Nanobody substitutions against a DUF6673 family protein

The target was a DUF6673 family protein from Ruminococcus gnavus.

Target sequence: DLENPELKERYGAELEKMKHVSEELPEGTALEQNKFLCGRVKQMFDAVFGKGTGDRVCGRGNDLLTCMAVYEQLITEQIRQDNQYNEIMGRLKMLSMENAPVEK

Starting nanobody, numbered sequentially along the chain: QVQLQESGGGLVQAGGSLRLSCAASGNIPPILVMGWYRQAPGKERELVASITISGRTIYADSVKGRFTISRDNAKNTVYLQMNSLKPEDTAVYYCAAGTDMIAVRNMGDEENYDYWGQGTQVTVSS

In silico complex, binder last:
Amino acid sequence: DLENPELKERYGAELEKMKHVSEELPEGTALEQNKFLCGRVKQMFDAVFGKGTGDRVCGRGNDLLTCMAVYEQLITEQIRQDNQYNEIMGRLKMLSMENAPVEK
Amino acid sequence: QVQLQESGGGLVQAGGSLRLSCAASGNIPPILVMGWYRQAPGKERELVASITISGRTIYADSVKGRFTISRDNAKNTVYLQMNSLKPEDTAVYYCAAGTDMIAVRNMGDEENYDYWGQGTQVTVSS
Repeated sequence: DLENPELKERYGAELEKMKHVSEELPEGTALEQNKFLCGRVKQMFDAVFGKGTGDRVCGRGNDLLTCMAVYEQLITEQIRQDNQYNEIMGRLKMLSMENAPVEK
Repeated sequence: QVQLQESGGGLVQAGGSLRLSCAASGNIPPILVMGWYRQAPGKERELVASITISGRTIYADSVKGRFTISRDNAKNTVYLQMNSLKPEDTAVYYCAAGTDMIAVRNMGDEENYDYWGQGTQVTVSS
């Protein structure tokens, strides 16, 4: 549940660390670069959800396509949960306005 | 560094179709996002469509249902299939590529795209 306040704070902090990861990309082969990026994705999952999570969701290898797909799923789920929360709060606000005295 | 080369532009009648291609070459870091932007005379450049390395896409509302973006990761190439073209689709179309994770998070923000093609003209006549 990404709406847990402590978890959401860790998620935000990890997203900031990932913001300019390309500047840290090692010079070398595509395999070395894929390993670096996959490692950073796994590190993010471990920091947010607990040690070992990165390997569990991405697999033990360094398949960039898989790691990026999992990373994107997390981003998409966070957006979905934020939208659901905002929709609920918007409905509650509308109900509150419907029950308010006209003159307030 | 990364060089982007567009192809497939041209003149087409309204209702017609065009397929744009854009190939990346050079000393390439992993390209995490590729996309198409367009700029009509006198207007600001705007997003048309973008696609991540895993295949997740976004589209401008004005082109949904008519345009399809796709990519071939092995060739570092992105495509834009443009159907049911309208005169308002007339613009220079630019290929863009993002190599940082911020581009994956904020696919619609053109500041997150590090590399840009020279552009290809698409003209849709009535």

All structures were modeled, and every statement about binding is a prediction drawn from those models, not a measurement.

The first variant, P29R/R56K, left predicted binding about the same, and the starting design remained the reference. In CDR1, R29 rested against target L25, which proline had only grazed. In CDR2, K56 traded arginine's salt bridge with target E72 for a hydrogen bond to target T76. The gains and losses may have offset each other.

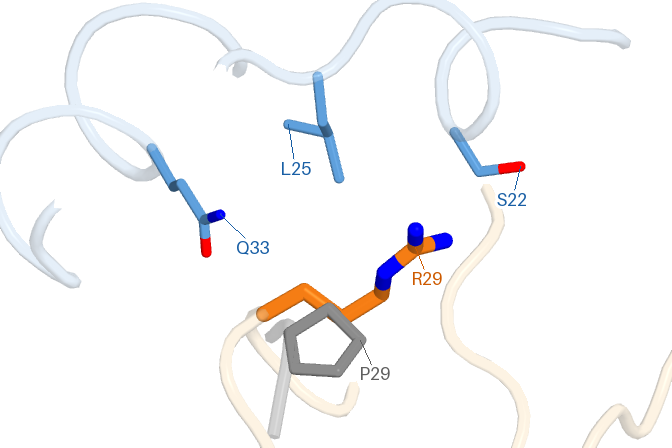
P29R near target S22, L25 and Q33, with the old side chain gray, the new one orange and target residues blue. These views use one predicted model apiece and draw its polar contacts as dashes; the discussion ignores those that don't recur across predictions.

T52R/D100S was predicted to destabilize the complex severely, and the variant could not be placed reliably. T52 in CDR2 had hydrogen-bonded to target E72, and D100 in CDR3 to the target's S22 side chain and V21 and S22 backbone. Arginine may have been too long for the first site, or serine too short for the second.

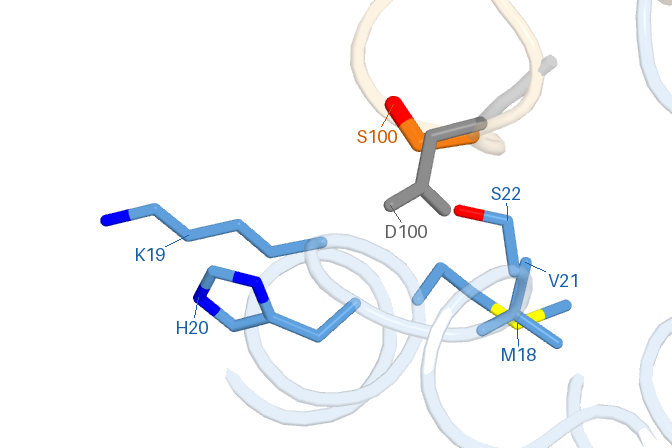
D100S beside the target stretch from M18 to S22.

Predicted binding was weaker with R56S/V104K. S56 reached target E72 with a hydrogen bond in place of the salt bridge. V104 had sat against target M68, Y71 and E72, whereas lysine found no lasting contact, perhaps because a long, charged chain suited that largely nonpolar spot poorly.

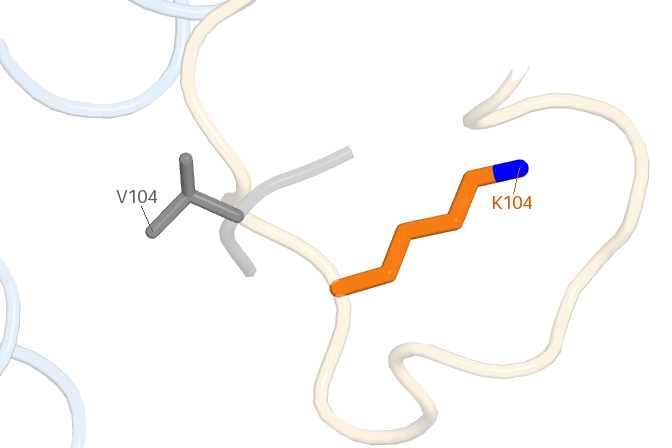
V104K, with the old binder laid onto the new pose and no target residue close enough to draw.

I53D/R105L made predicted binding much weaker and left the pose uncertain. I53 in CDR2 had covered target L64 and M68, and R105 in CDR3 had lain along target L15 and I75. Burying aspartate against leucine and methionine would be costly, although its effect was not separated from that of L105.

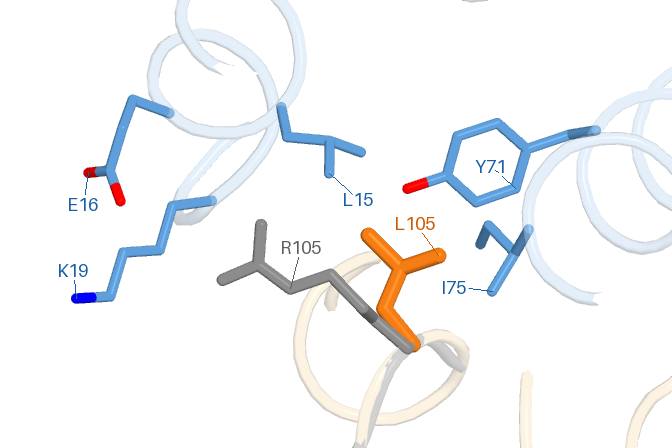
R105L near target L15, Y71 and I75, with the variant laid onto the earlier design's pose.

With D100M/V104W/R105W, the complex was predicted to be far less stable, and no dependable pose emerged. Methionine could not supply aspartate's hydrogen bonds around target S22, and the tryptophans may have crowded the target helix bearing Y71 and I75.

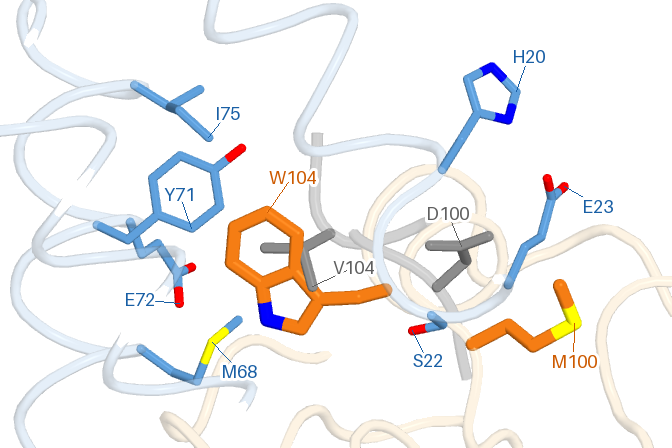
V104W and D100M with target H20, S22, M68, Y71, E72 and I75.

I53F/I102F was predicted to stabilize the complex and became the reference. F53 kept target L64 and M68, added L65, and hydrogen-bonded through its backbone to target E72. In CDR3, F102 reached target L15 as well as K19. The larger rings plausibly covered more nonpolar surface, outweighing the loss of binder R56's salt bridge and some of binder D100's contacts.

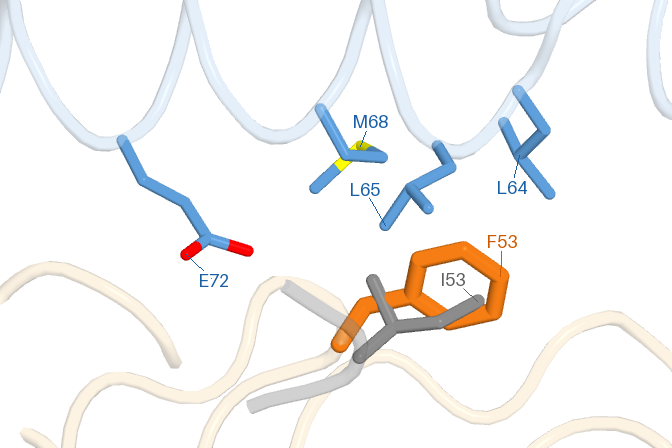
I53F with target L64, L65, M68 and E72.

G55S/T99Q weakened predicted binding. G55 in CDR2 had only brushed target E72, and serine made no persistent contact. Q99 in CDR3, like threonine, stayed at the fringe of target S22. These marginal contacts did not explain the result.

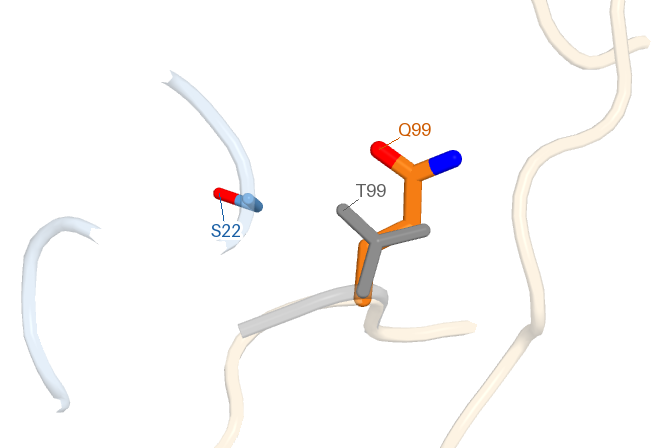
T99Q next to target S22.

A large predicted destabilization followed T52R/T99S, with no trustworthy pose. Since T99 had contributed little contact, suspicion fell on R52, which again removed the short hydroxyl side chain bonded to target E72. A positive charge near that glutamate was apparently not enough.

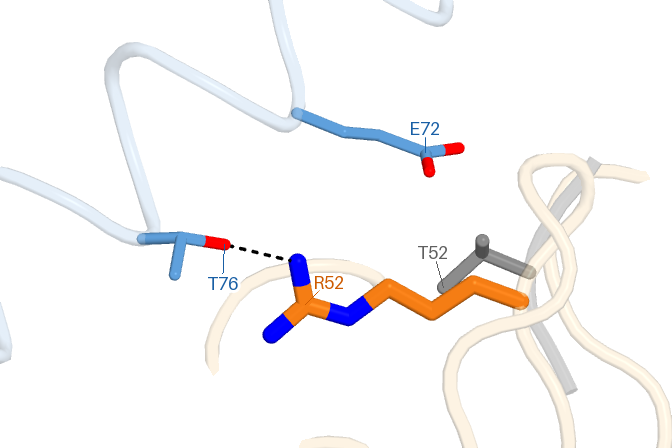
T52R near target E72 and T76.

Predicted binding was far weaker for F102Y/R105E. Both positions lost target L15, with Y102 keeping only target K19 and E105 only target I75. Binder F53 and M101 also lost backbone hydrogen bonds, though D100 regained bonds to target V21 and S22. A hydroxyl and a carboxylate were probably poor neighbors for the leucine.

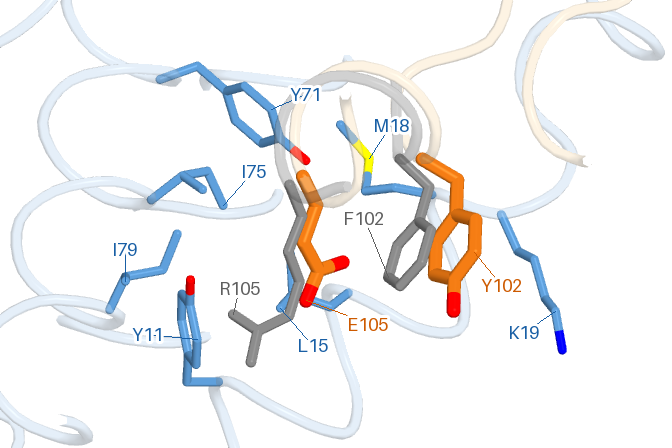
R105E and F102Y with target L15, M18, K19, I75 and I79.

L32F/R105Y was predicted to destabilize the complex. In CDR1, F32 added target L37 to the existing M68 contact, while Y105 added target I79 to L15 and I75. The wider contacts did not account for the outcome, and the rings may have fitted only with strain.

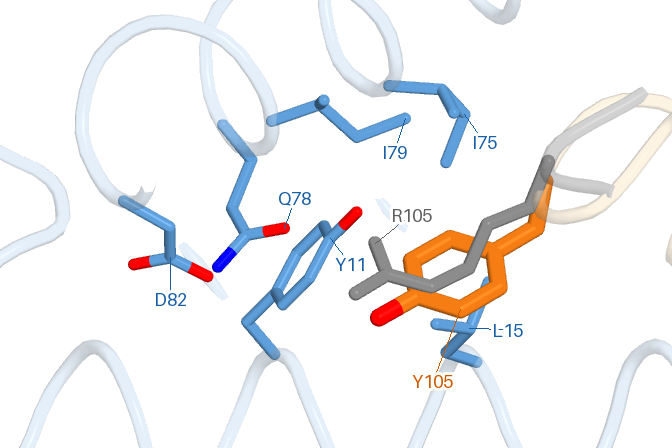
R105Y among target Y11, L15, I75 and I79.

S54N/M101F weakened predicted binding sharply. In CDR2, N54 gave up serine's hydrogen bonds to target E72 and bonded to the backbone of target L65 and A69, while binder F53 lost its own bond to E72. In CDR3, F101 extended to target V41 in the pocket lined by M18, V21, L37, M68 and Y71. Either the rearrangement around E72 or a rigid ring in that pocket could have been responsible.

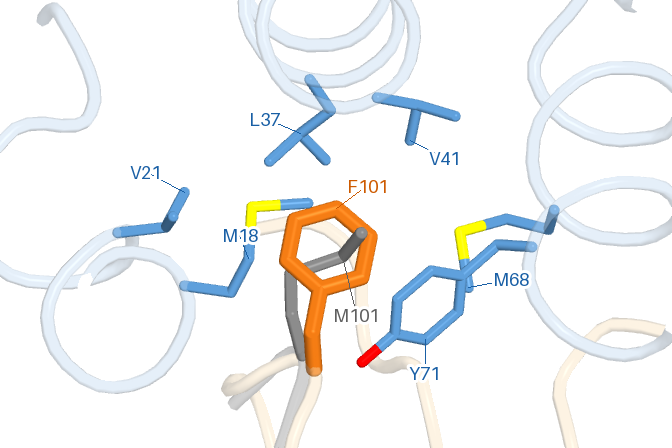
M101F among target M18, V21, L37, V41, M68 and Y71.

T99I/M101L/N106D gave stronger predicted binding, and all three substitutions were carried into the reference. L101 kept methionine's pocket contacts and reached target V41, as phenylalanine had, but with less bulk. I99 settled against target S22, and binder D100 recovered its hydrogen bonds to the target's V21 and S22 backbone, suggesting a better seated CDR3. Position 106 had no stable target contact before or after.

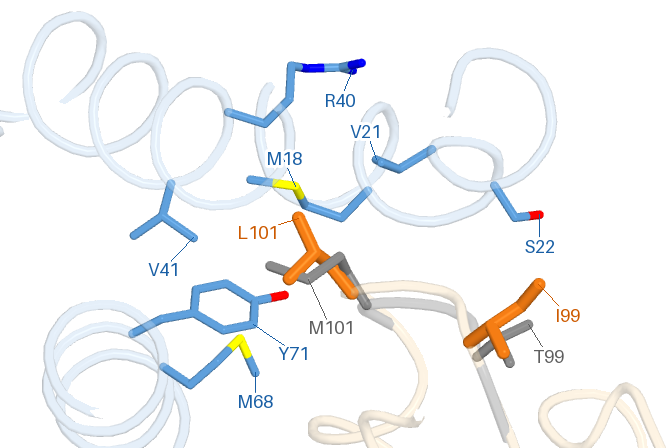
M101L and T99I with target M18, V21, S22, V41, M68 and Y71.

P30A/F102V was predicted to destabilize the complex greatly. P30 in CDR1 had nestled against target Q33, L37 and L64, which alanine only skimmed. V102 retained target K19 and a backbone hydrogen bond with target M18, but lost the ring's nonpolar contacts with L15 and M18. Both smaller side chains probably left useful surface uncovered.

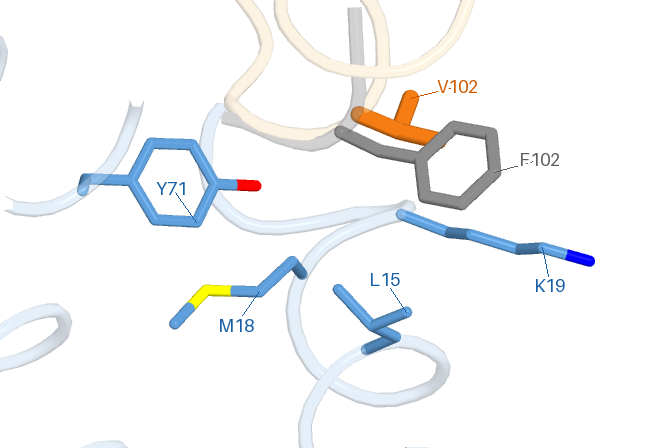
F102V with target L15, M18, K19 and Y71.

For F102L/V104I/R105K, predicted binding was weaker. L102 and I104 touched the same target residues as their predecessors, and K105 lost only target I79. Such similar contacts explained little, though leucine may have covered target L15 and M18 less fully than phenylalanine.

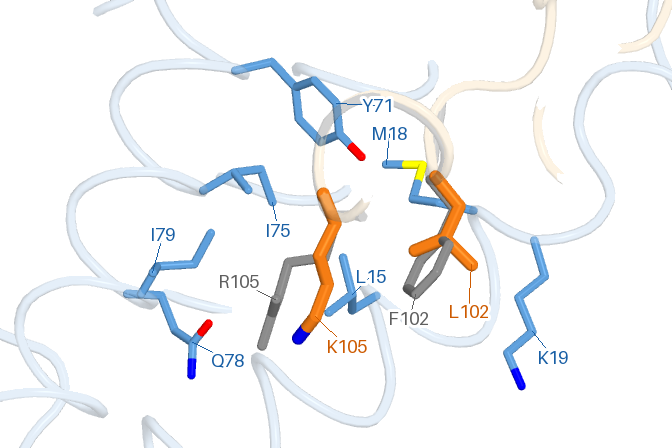
F102L and R105K with target L15, M18, K19, I75 and I79.

L32F/T52R/S54N made the predicted complex much less stable, with no well-defined pose. It replaced both CDR2 hydroxyls that bonded to target E72 and enlarged the residue beside target M68. Every variant containing R52 had now lost its pose, whereas F32 and N54 had each appeared in a variant that kept one.

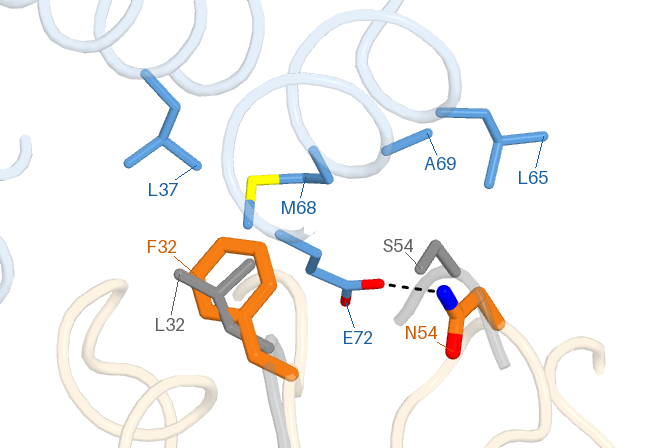
S54N and L32F near target L37, L65, M68, A69 and E72.

Predicted binding fell steeply with L32I/D100E/V104R. I32 lost target M68, and R104 left target Y71 and E72 to graze L15. E100 kept the negative charge but none of aspartate's hydrogen bonds to target V21 and S22, suggesting that side-chain length mattered there.

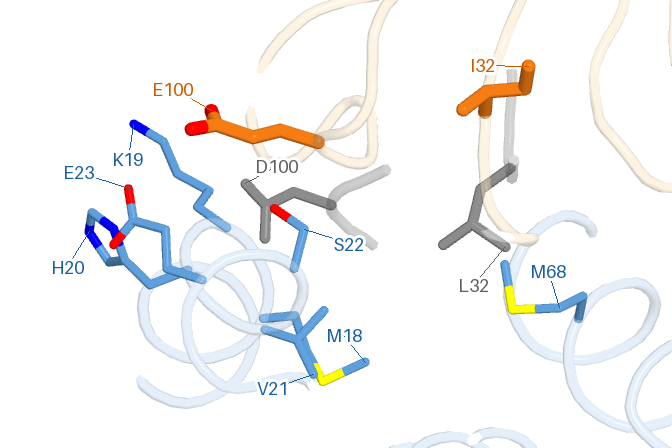
D100E and L32I with target K19, H20, V21, S22 and M68.

L101V/R105K was predicted to destabilize the complex. The shorter V101 no longer reached target L37 or V41, K105 again lost target I79, and binder F102 lost its backbone hydrogen bond with target M18. An underfilled pocket was a plausible cause, though lysine may have contributed.

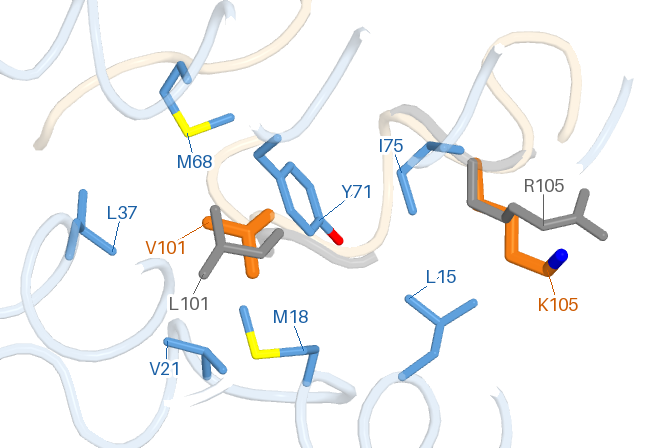
L101V and R105K with target L15, M18, V21, L37, M68, Y71 and I75.

L32V/R105A strengthened predicted binding and became the reference. V32 kept target M68, while A105 kept target L15 but gave up I75 and I79. Binder L101 lost target V41, but F53 regained its backbone hydrogen bond to target E72, and R56 came against target E72 and Q73. The smaller side chains may have let CDR2 settle more closely, though neither was tested alone.

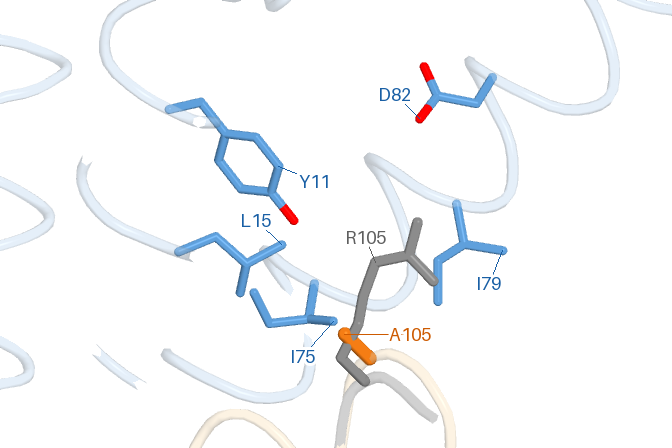
R105A with target Y11, L15, I75, I79 and D82.

The best design overall carried L32V/I53F/T99I/M101L/I102F/R105A/N106D. Its interface was modeled with confidence, and its predicted binding was far stronger than the starting design's.

Final sequence: QVQLQESGGGLVQAGGSLRLSCAASGNIPPIVVMGWYRQAPGKERELVASITFSGRTIYADSVKGRFTISRDNAKNTVYLQMNSLKPEDTAVYYCAAGIDLFAVADMGDEENYDYWGQGTQVTVSS

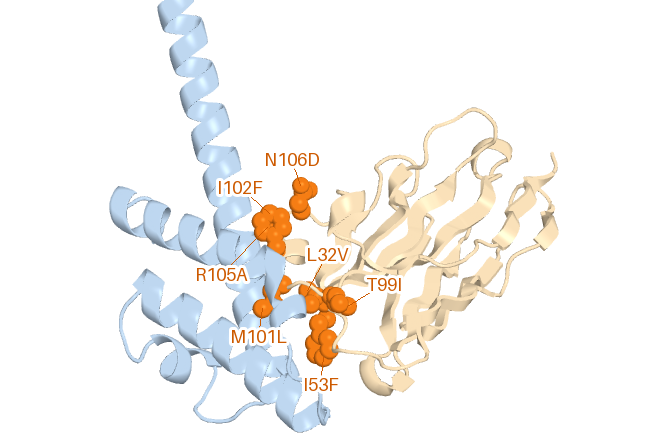
The whole final complex, with the target pale blue, the binder pale orange and side chains that differ from the start as orange spheres.

The predictions favored a binder that covered this target's nonpolar helical surface with well-sized side chains, although substitutions always came in groups and individual roles remain inferences. The central features were leucine at 101 in the pocket of target M18, V21, M68 and Y71, phenylalanine at 102 over target L15, M18 and K19, and phenylalanine at 53 over target L64, L65 and M68. Around them, the favored design had proline at 30, isoleucine at 99 and compact nonpolar residues at 32, 104 and 105. Short polar side chains supplied the hydrogen bonds, with binder T52 and S54 meeting target E72 and binder D100 meeting target V21 and S22. The salt bridge from binder R56 appeared dispensable.

The predictions disfavored variants with arginine at 52, a replacement for D100, charge at 53 or 104, or aromatic rings at 32, 101, 104 or 105. Shrinking P30, L101 or F102 also accompanied weaker predicted binding. Close fit with intact hydrogen bonds was a better guide than simply reaching more target residues.